Designing a nanobody against a DUF3572 protein

A glutamine sits among exposed isoleucines on one helix of this DUF3572 domain-containing protein from Hyphomicrobiaceae, offering hydrogen bonds in the middle of an oily surface. All structures here are computed, and every gain or loss is a prediction from a modeled interface, not a measurement.

The target sequence: MKKLKLSHEEAEIIGIQALTFIASDPAQLERFAINTGVSAESLRQRAGTSEILLACLGELLRNEPDLLMFCANSDIPPESIQIAEAVLVGTIRDAE

The starting nanobody: EVQLVESGGGLVQPGGSLRLSCAASGGTLSNYIVGWFRQAPGKEREFVAAILVAAGIPAYADSVKGRFTISADNSKNTAYLQMNSLKPEDTAVYYCAKFKSGLRLDWGQGTLVTVSS

Backbone model:
Amino acid sequence: MKKLKLSHEEAEIIGIQALTFIASDPAQLERFAINTGVSAESLRQRAGTSEILLACLGELLRNEPDLLMFCANSDIPPESIQIAEAVLVGTIRDAE
Amino acid sequence: EVQLVESGGGLVQPGGSLRLSCAASGGTLSNYIVGWFRQAPGKEREFVAAILVAAGIPAYADSVKGRFTISADNSKNTAYLQMNSLKPEDTAVYYCAKFKSGLRLDWGQGTLVTVSS
Repeated sequence: MKKLKLSHEEAEIIGIQALTFIASDPAQLERFAINTGVSAESLRQRAGTSEILLACLGELLRNEPDLLMFCANSDIPPESIQIAEAVLVGTIRDAE
Repeated sequence: EVQLVESGGGLVQPGGSLRLSCAASGGTLSNYIVGWFRQAPGKEREFVAAILVAAGIPAYADSVKGRFTISADNSKNTAYLQMNSLKPEDTAVYYCAKFKSGLRLDWGQGTLVTVSS
């Protein structure tokens, strides 16, 4: 079994793709806003941060149908999404 | 195939501003995320900013939040990085890249930004 590792840059790239996937679908964006408290307006206006990218990955991981659709559309394995979340969590902790 | 050319780099004093351009040819950017990355001498490349061109939704590295603004102009098939309040630590070669899936980015050739007194 090949062990999957991601660099910080790769995790950010996955996070950016997740953000754009959620923001491109009004229904997904509405669910994201309800579940995270980040309004659609705030998302459009404010600079995306590591915290926003992490929130996007977490939302996909909590909703398997959305996760599987994202992974199919992005050609990114589902296990890479969990790893990307962990990498970004570590980055936020280190930056504090 | 879409090709990317960066421009707008140069020498600027601390606190100054520059606007970088990432112009595309051979196709539209509207189906892509465009990102800016930078690499200072002796350092690893780091993410700076990205934008989903079709929706205008940006993302920024924490180190540039509030100082840099990414945008896109579909009529010119170009993405921009407005860099304000520049610091010496912003000195780097800045690369634009496009992507929409996977982990393989298509890169431009880079433009040098030097922030020095």

Numbering runs sequentially along each chain, and residues belong to the nanobody unless introduced as the target's. That glutamine, target Q17, hydrogen-bonds to the backbone of G102 in CDR3, the third binding loop. Nearby, F99, L103 and L105 cover target I13, while framework R45 forms a salt bridge with target E9. Each mutant is built from and compared with the reference, the best design so far.

1. Problem: What follows from I57V in CDR2 and F99S in CDR3? Solution: A large predicted loss, with no reliable model of the complex. In the reference, I57 touches target A23 and F99 covers target I13, I16 and Q17. Both edits remove nonpolar surface, a plausible cost, though their effects cannot be separated.

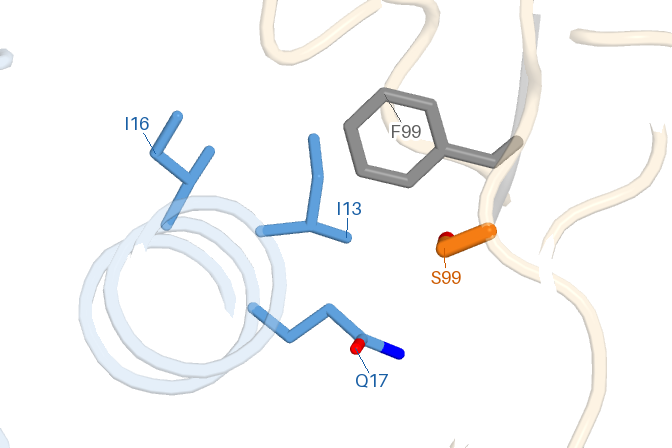
F99S is shown beside target I13, I16 and Q17, with the old side chain gray, the new one orange and target residues blue. Each close-up shows one of several predicted models, with close polar atoms joined by dashes; only those that persist from model to model count as bonds in the text.

2. Problem: How do the CDR3 edits F99M and G102L fare? Solution: The predicted loss is large, and the nanobody's placement is uncertain. Methionine stays oily but lacks the flat ring. The backbone of G102 bonds to target Q17 and S74, an arrangement that may depend on glycine's flexibility and small size.

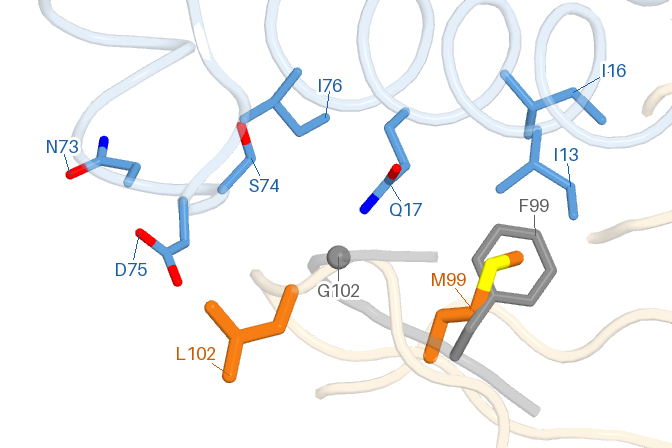
G102L and F99M appear with target I13, I16, Q17 and S74.

3. Problem: What about A59I in CDR2 with G102T? Solution: They bring a large predicted loss and no dependable bound structure. A59 only grazes target I16, L19 and G48. Both new side chains branch next to the backbone, so either might crowd a close approach to the target.

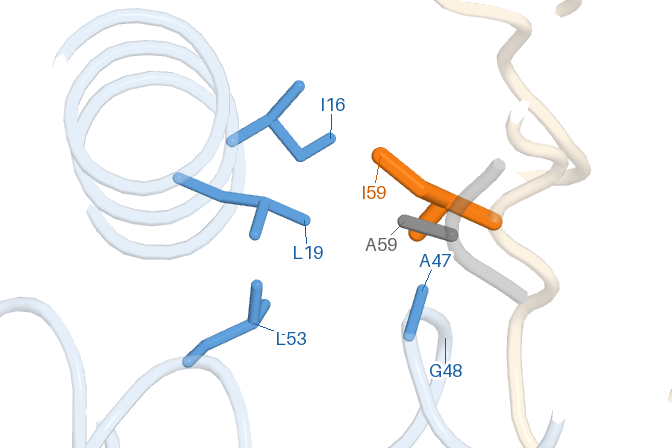
A59I is drawn with target I16, L19, A47 and G48.

4. Problem: What if S101G and G102L move the CDR3 glycine one place earlier? Solution: A large loss is predicted, without a trustworthy pose to inspect. The edits remove the serine side chain resting against target S74, and a neighboring glycine apparently cannot stand in for G102.

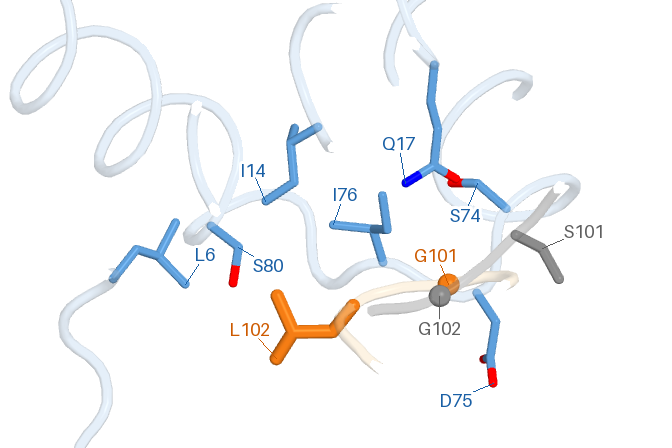
G102L and S101G are shown near target I14, Q17, S74 and I76.

5. Problem: What do L29I in CDR1 and A54P in CDR2 do? Solution: They give a predicted gain, and this mutant becomes the reference. Neither position touches the target steadily, before or after. Elsewhere, I57 moves from target A23 to target R44, Y60 adds a backbone hydrogen bond with target T49, and W107 meets target E9. Proline may steady CDR2, but neither edit can be credited alone.

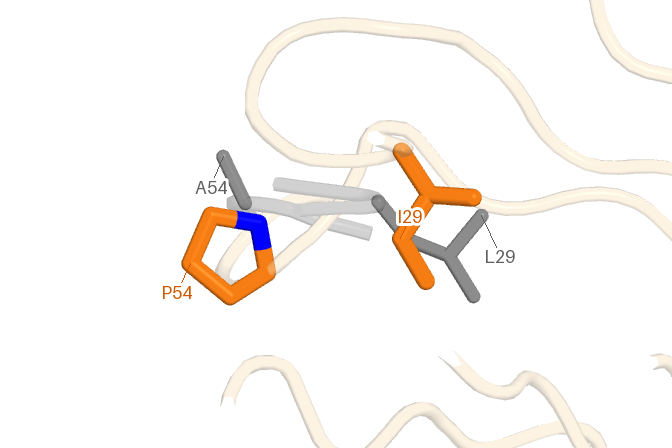
L29I and A54P are shown with no target residue near enough to draw.

6. Problem: How does CDR2 take P58F and A59F? Solution: With a large predicted loss. Position 58 remains at the fringe of target R44 and A47, while F59 extends beyond target A47 to target I16, L19 and G48. Y60 loses its backbone bond to target T49, suggesting that the added bulk disturbs the neighboring fit.

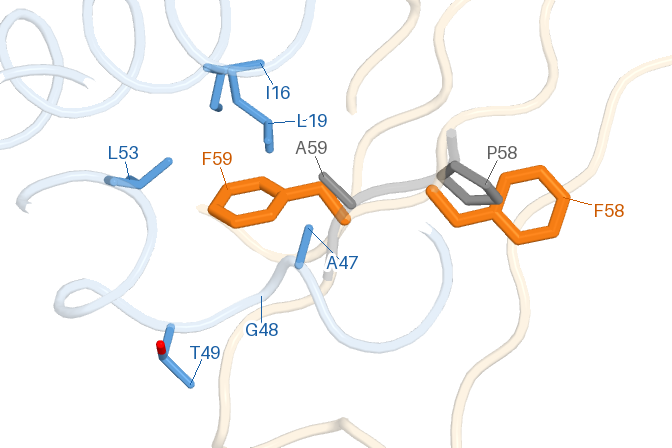
A59F and P58F appear beside target I16, L19, A47, G48 and T49.

7. Problem: What comes of I33N in CDR1 with I57W? Solution: A predicted gain, so both edits enter the reference. I33 lies against target I16, Q17 and T20, whereas N33 merely brushes the last of these. W57 keeps target R44 and adds target A23 and L43. Its broad ring plausibly suits these nonpolar side chains and arginine's long stem, though I33N may also contribute.

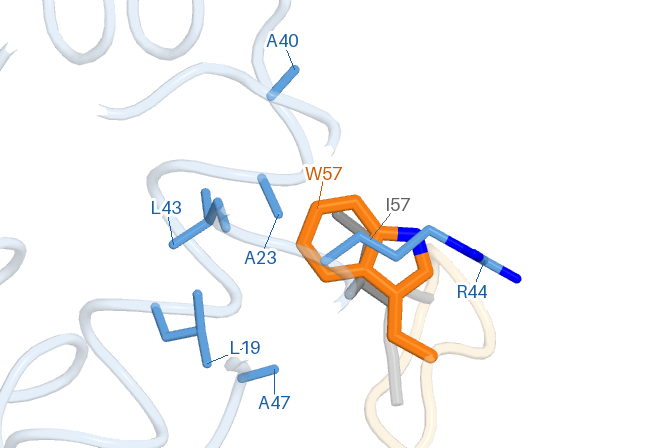
I57W is drawn among target A23, L43 and R44.

8. Problem: What is the effect of V34I in CDR1 with S101P in CDR3? Solution: This mutant shows a predicted loss. Position 34 has no lasting target contact either way, but P101 leaves target S74 for target T20 and S24 as the nanobody shifts. G102 loses its hydrogen bond to target Q17, which may account for the cost.

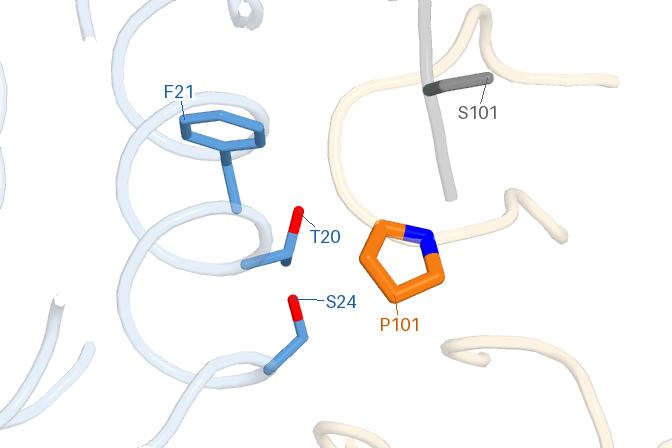
S101P is shown near target T20, F21 and S24, with the old binder laid onto the new pose.

9. Problem: Where do W57F and the CDR3 edit L103G lead? Solution: To essentially no predicted change, and the reference stays. F57 holds target L43 and R44 while trading target A23 for target A47. G103 gives up leucine's contacts with target E10, I13 and I14, but its backbone bonds to target Q17, perhaps in compensation.

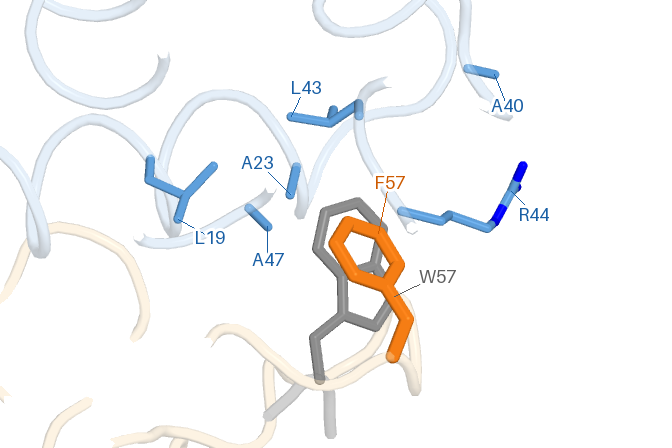
W57F appears with target A23, L43, R44 and A47.

10. Problem: How do W57Y, S101Q and L103F work together? Solution: The result is a large predicted loss. Y57 lets go of target A23, and Q101 adds target N73. F103 keeps target I14 and reaches target I76 but leaves target E10 and I13. A rigid ring may fit leucine's place poorly, although this mutant alone cannot assign blame.

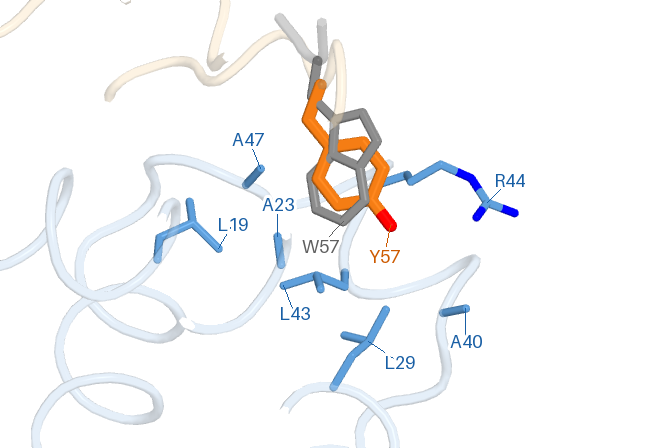
W57Y is shown with target A23, L29, L43 and R44.

11. Problem: What happens with A59L and L103H? Solution: A large predicted loss follows. L59 adds target L19, while H103 exchanges leucine's packing for hydrogen bonds with target Q17 and N73. The nanobody repositions, bringing E44 close to the similarly negative target E9. The new bonds apparently fail to repay the lost packing and possible repulsion.

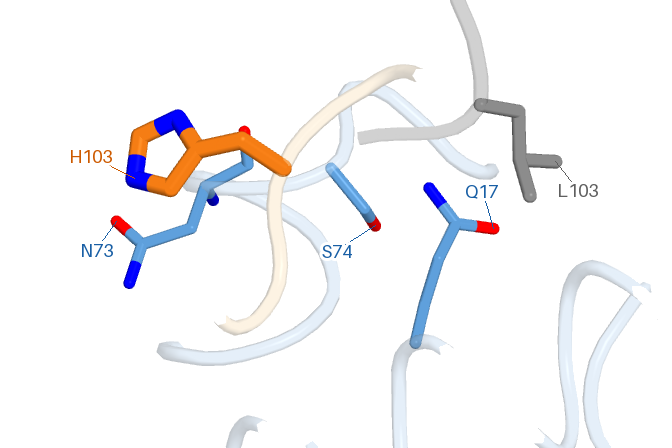
L103H is drawn near target Q17, N73 and S74, with the old binder laid onto the new pose.

12. Problem: And if A59L is paired with G102Y? Solution: The predicted loss is large. Y102 retains the backbone bond to target Q17 and spreads over target L6, E10, I13, I14 and I76, but the backbone bond to target S74 disappears. L59 also touches more of the target. Wider contact need not mean better fit, and either larger residue may strain its surroundings.

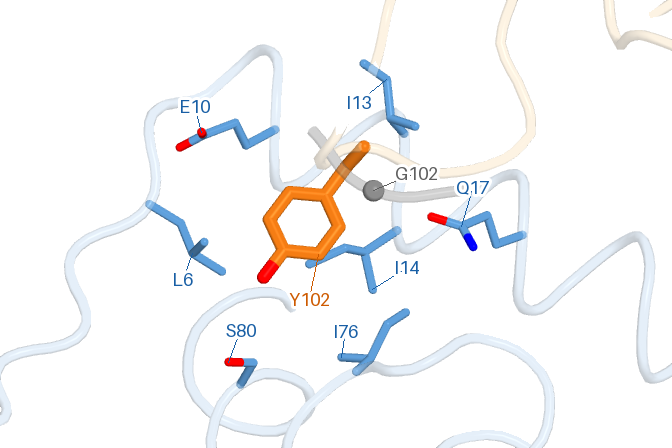
G102Y appears among target E10, I13, I14, Q17 and I76, with the old binder laid onto the new pose.

13. Problem: What do W57Y and S101Q do by themselves? Solution: Predicted binding holds about level, and neither edit is kept. Y57 lies against target R44 and A47, and Q101 stays on target S74. Mutant 10 differs only by L103F, so that edit accounts for the large loss in this background.

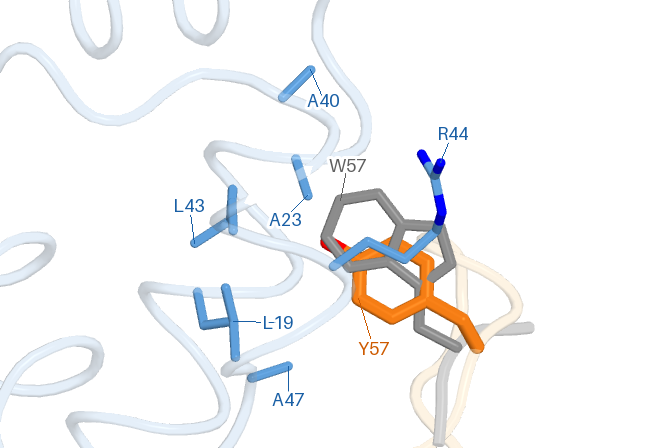
W57Y is drawn beside target A23, L43, R44 and A47.

14. Problem: What if Y32S in CDR1 accompanies V34I and S101P? Solution: The combination yields a predicted gain and becomes the reference. Positions 32 and 34 have no steady hold on the target, and P101 only skims target N73, S74 and D75. N33 gains a hydrogen bond to target T20, A55 meets target A23, and F99 regains target Q17. Y32S is the sole difference from mutant 8, so it turns the outcome in this setting, perhaps indirectly by letting the loops settle differently.

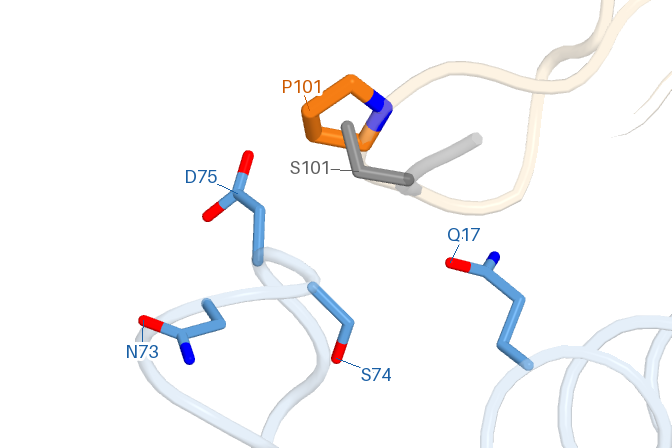
S101P is shown with target Q17, N73, S74 and D75.

15. Problem: How do the asparagine edits A59N and P101N compare with the reference? Solution: They produce a large predicted loss. N59 leaves target A47 for target L19, G48 and L53, and N101 settles against target S74 and D75. Framework hydrogen bonds to target H8 and E12 vanish. Placing a polar amide among leucines may be costly, as may releasing proline's constraint.

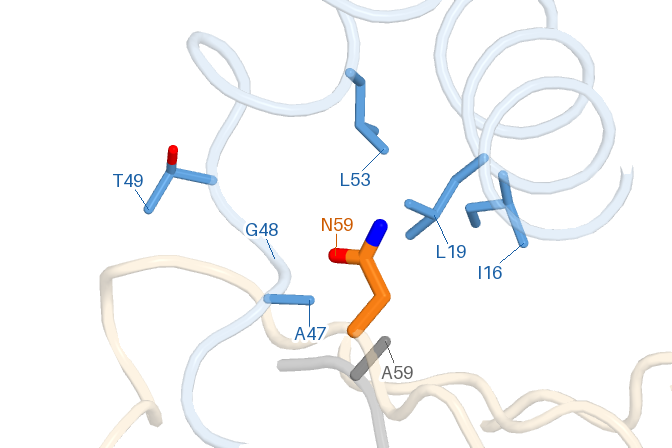
A59N appears near target L19, A47, G48 and L53.

16. Problem: What results from G102K and L105F in CDR3? Solution: A large loss is predicted. K102 keeps the backbone bond to target S74 and forms a salt bridge with target D75, but loses the bond to target Q17. F105, like leucine, touches target I13. The charge pair seemingly cannot offset the disruption, which extends to framework bonds with target H8 and E12.

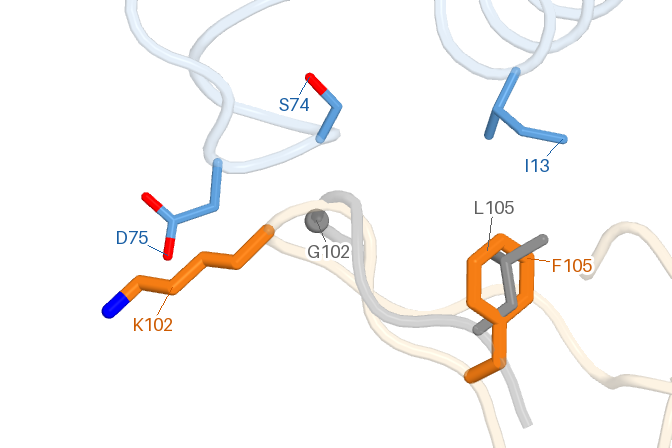
G102K and L105F are drawn with target I13, S74 and D75.

17. Problem: How does L105F fare alongside K100R, also in CDR3? Solution: There is a predicted loss. Position 100 still only grazes target Q17, and position 105 still meets target I13. Elsewhere L103 regains target I13 and W107 loses target E9. These modest changes do not clearly explain the result.

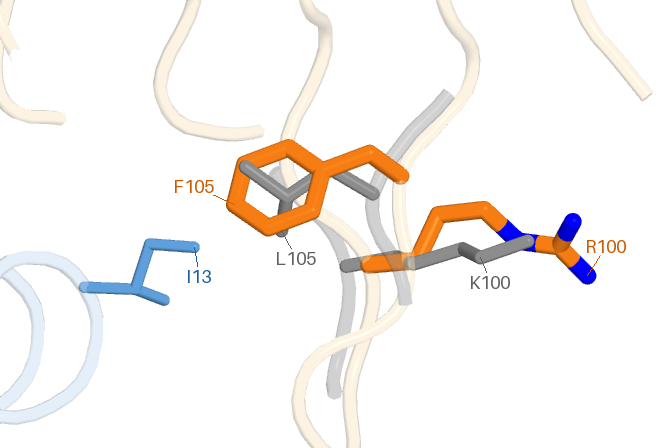
L105F and K100R are shown beside target I13.

18. Problem: What do N33Q and L103E bring? Solution: A large predicted loss, leaving no credible bound arrangement. In the reference, N33 bonds to target T20, and L103 nestles among target E10, I14 and I76. Glutamate would put a negative charge beside an acid and oily side chains, while the longer glutamine might misplace the hydrogen bond.

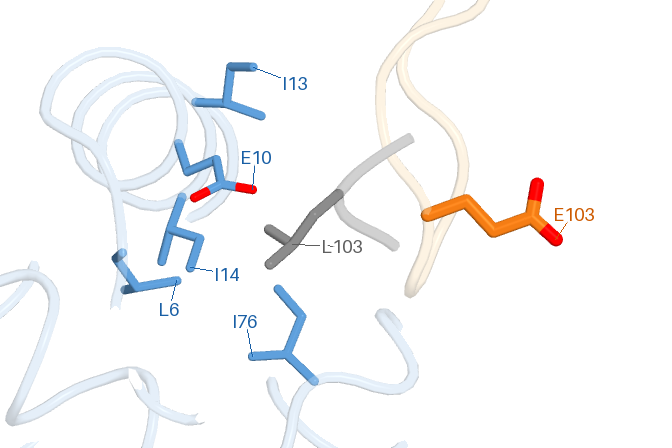
L103E appears among target E10, I13, I14 and I76.

The best design is mutant 14, which carries L29I, Y32S, I33N, V34I, A54P, I57W and S101P. It shows a large predicted gain over the start, and its interface is modeled with confidence.

Its sequence: EVQLVESGGGLVQPGGSLRLSCAASGGTISNSNIGWFRQAPGKEREFVAAILVPAGWPAYADSVKGRFTISADNSKNTAYLQMNSLKPEDTAVYYCAKFKPGLRLDWGQGTLVTVSS

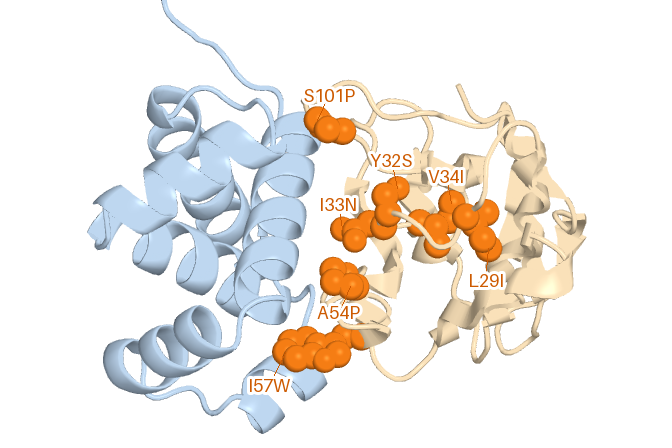
The whole final complex is shown with the target pale blue, the binder pale orange and side chains that differ from the start as orange spheres.

What does this target want from a binder? The predictions favor nonpolar cover for target I13, I14 and I16, supplied by F37, F47, F99, L103 and L105. They also favor an aromatic side chain at position 57 beside target R44: tryptophan is retained, while mutants carrying phenylalanine or tyrosine can come out level.

Polar contacts frame this packing. The G102 backbone bonds to target Q17 and S74, the Y60 backbone to target A47 and T49, N33 to target T20 and D62 to target S50, while R45 pairs with target E9. Residues off the interface matter too, as serine at position 32 shows in the company of I34 and P101.

The predictions favor keeping A59 and G102 small and F99 aromatic. Every mutant altering one of them shows a large predicted loss, though always with another edit present. At position 103 they argue against phenylalanine and, less directly, histidine and glutamate, and both mutants with phenylalanine at 105 fall behind. Above all, they disfavor bulk that adds contact at the expense of the backbone hydrogen bonds.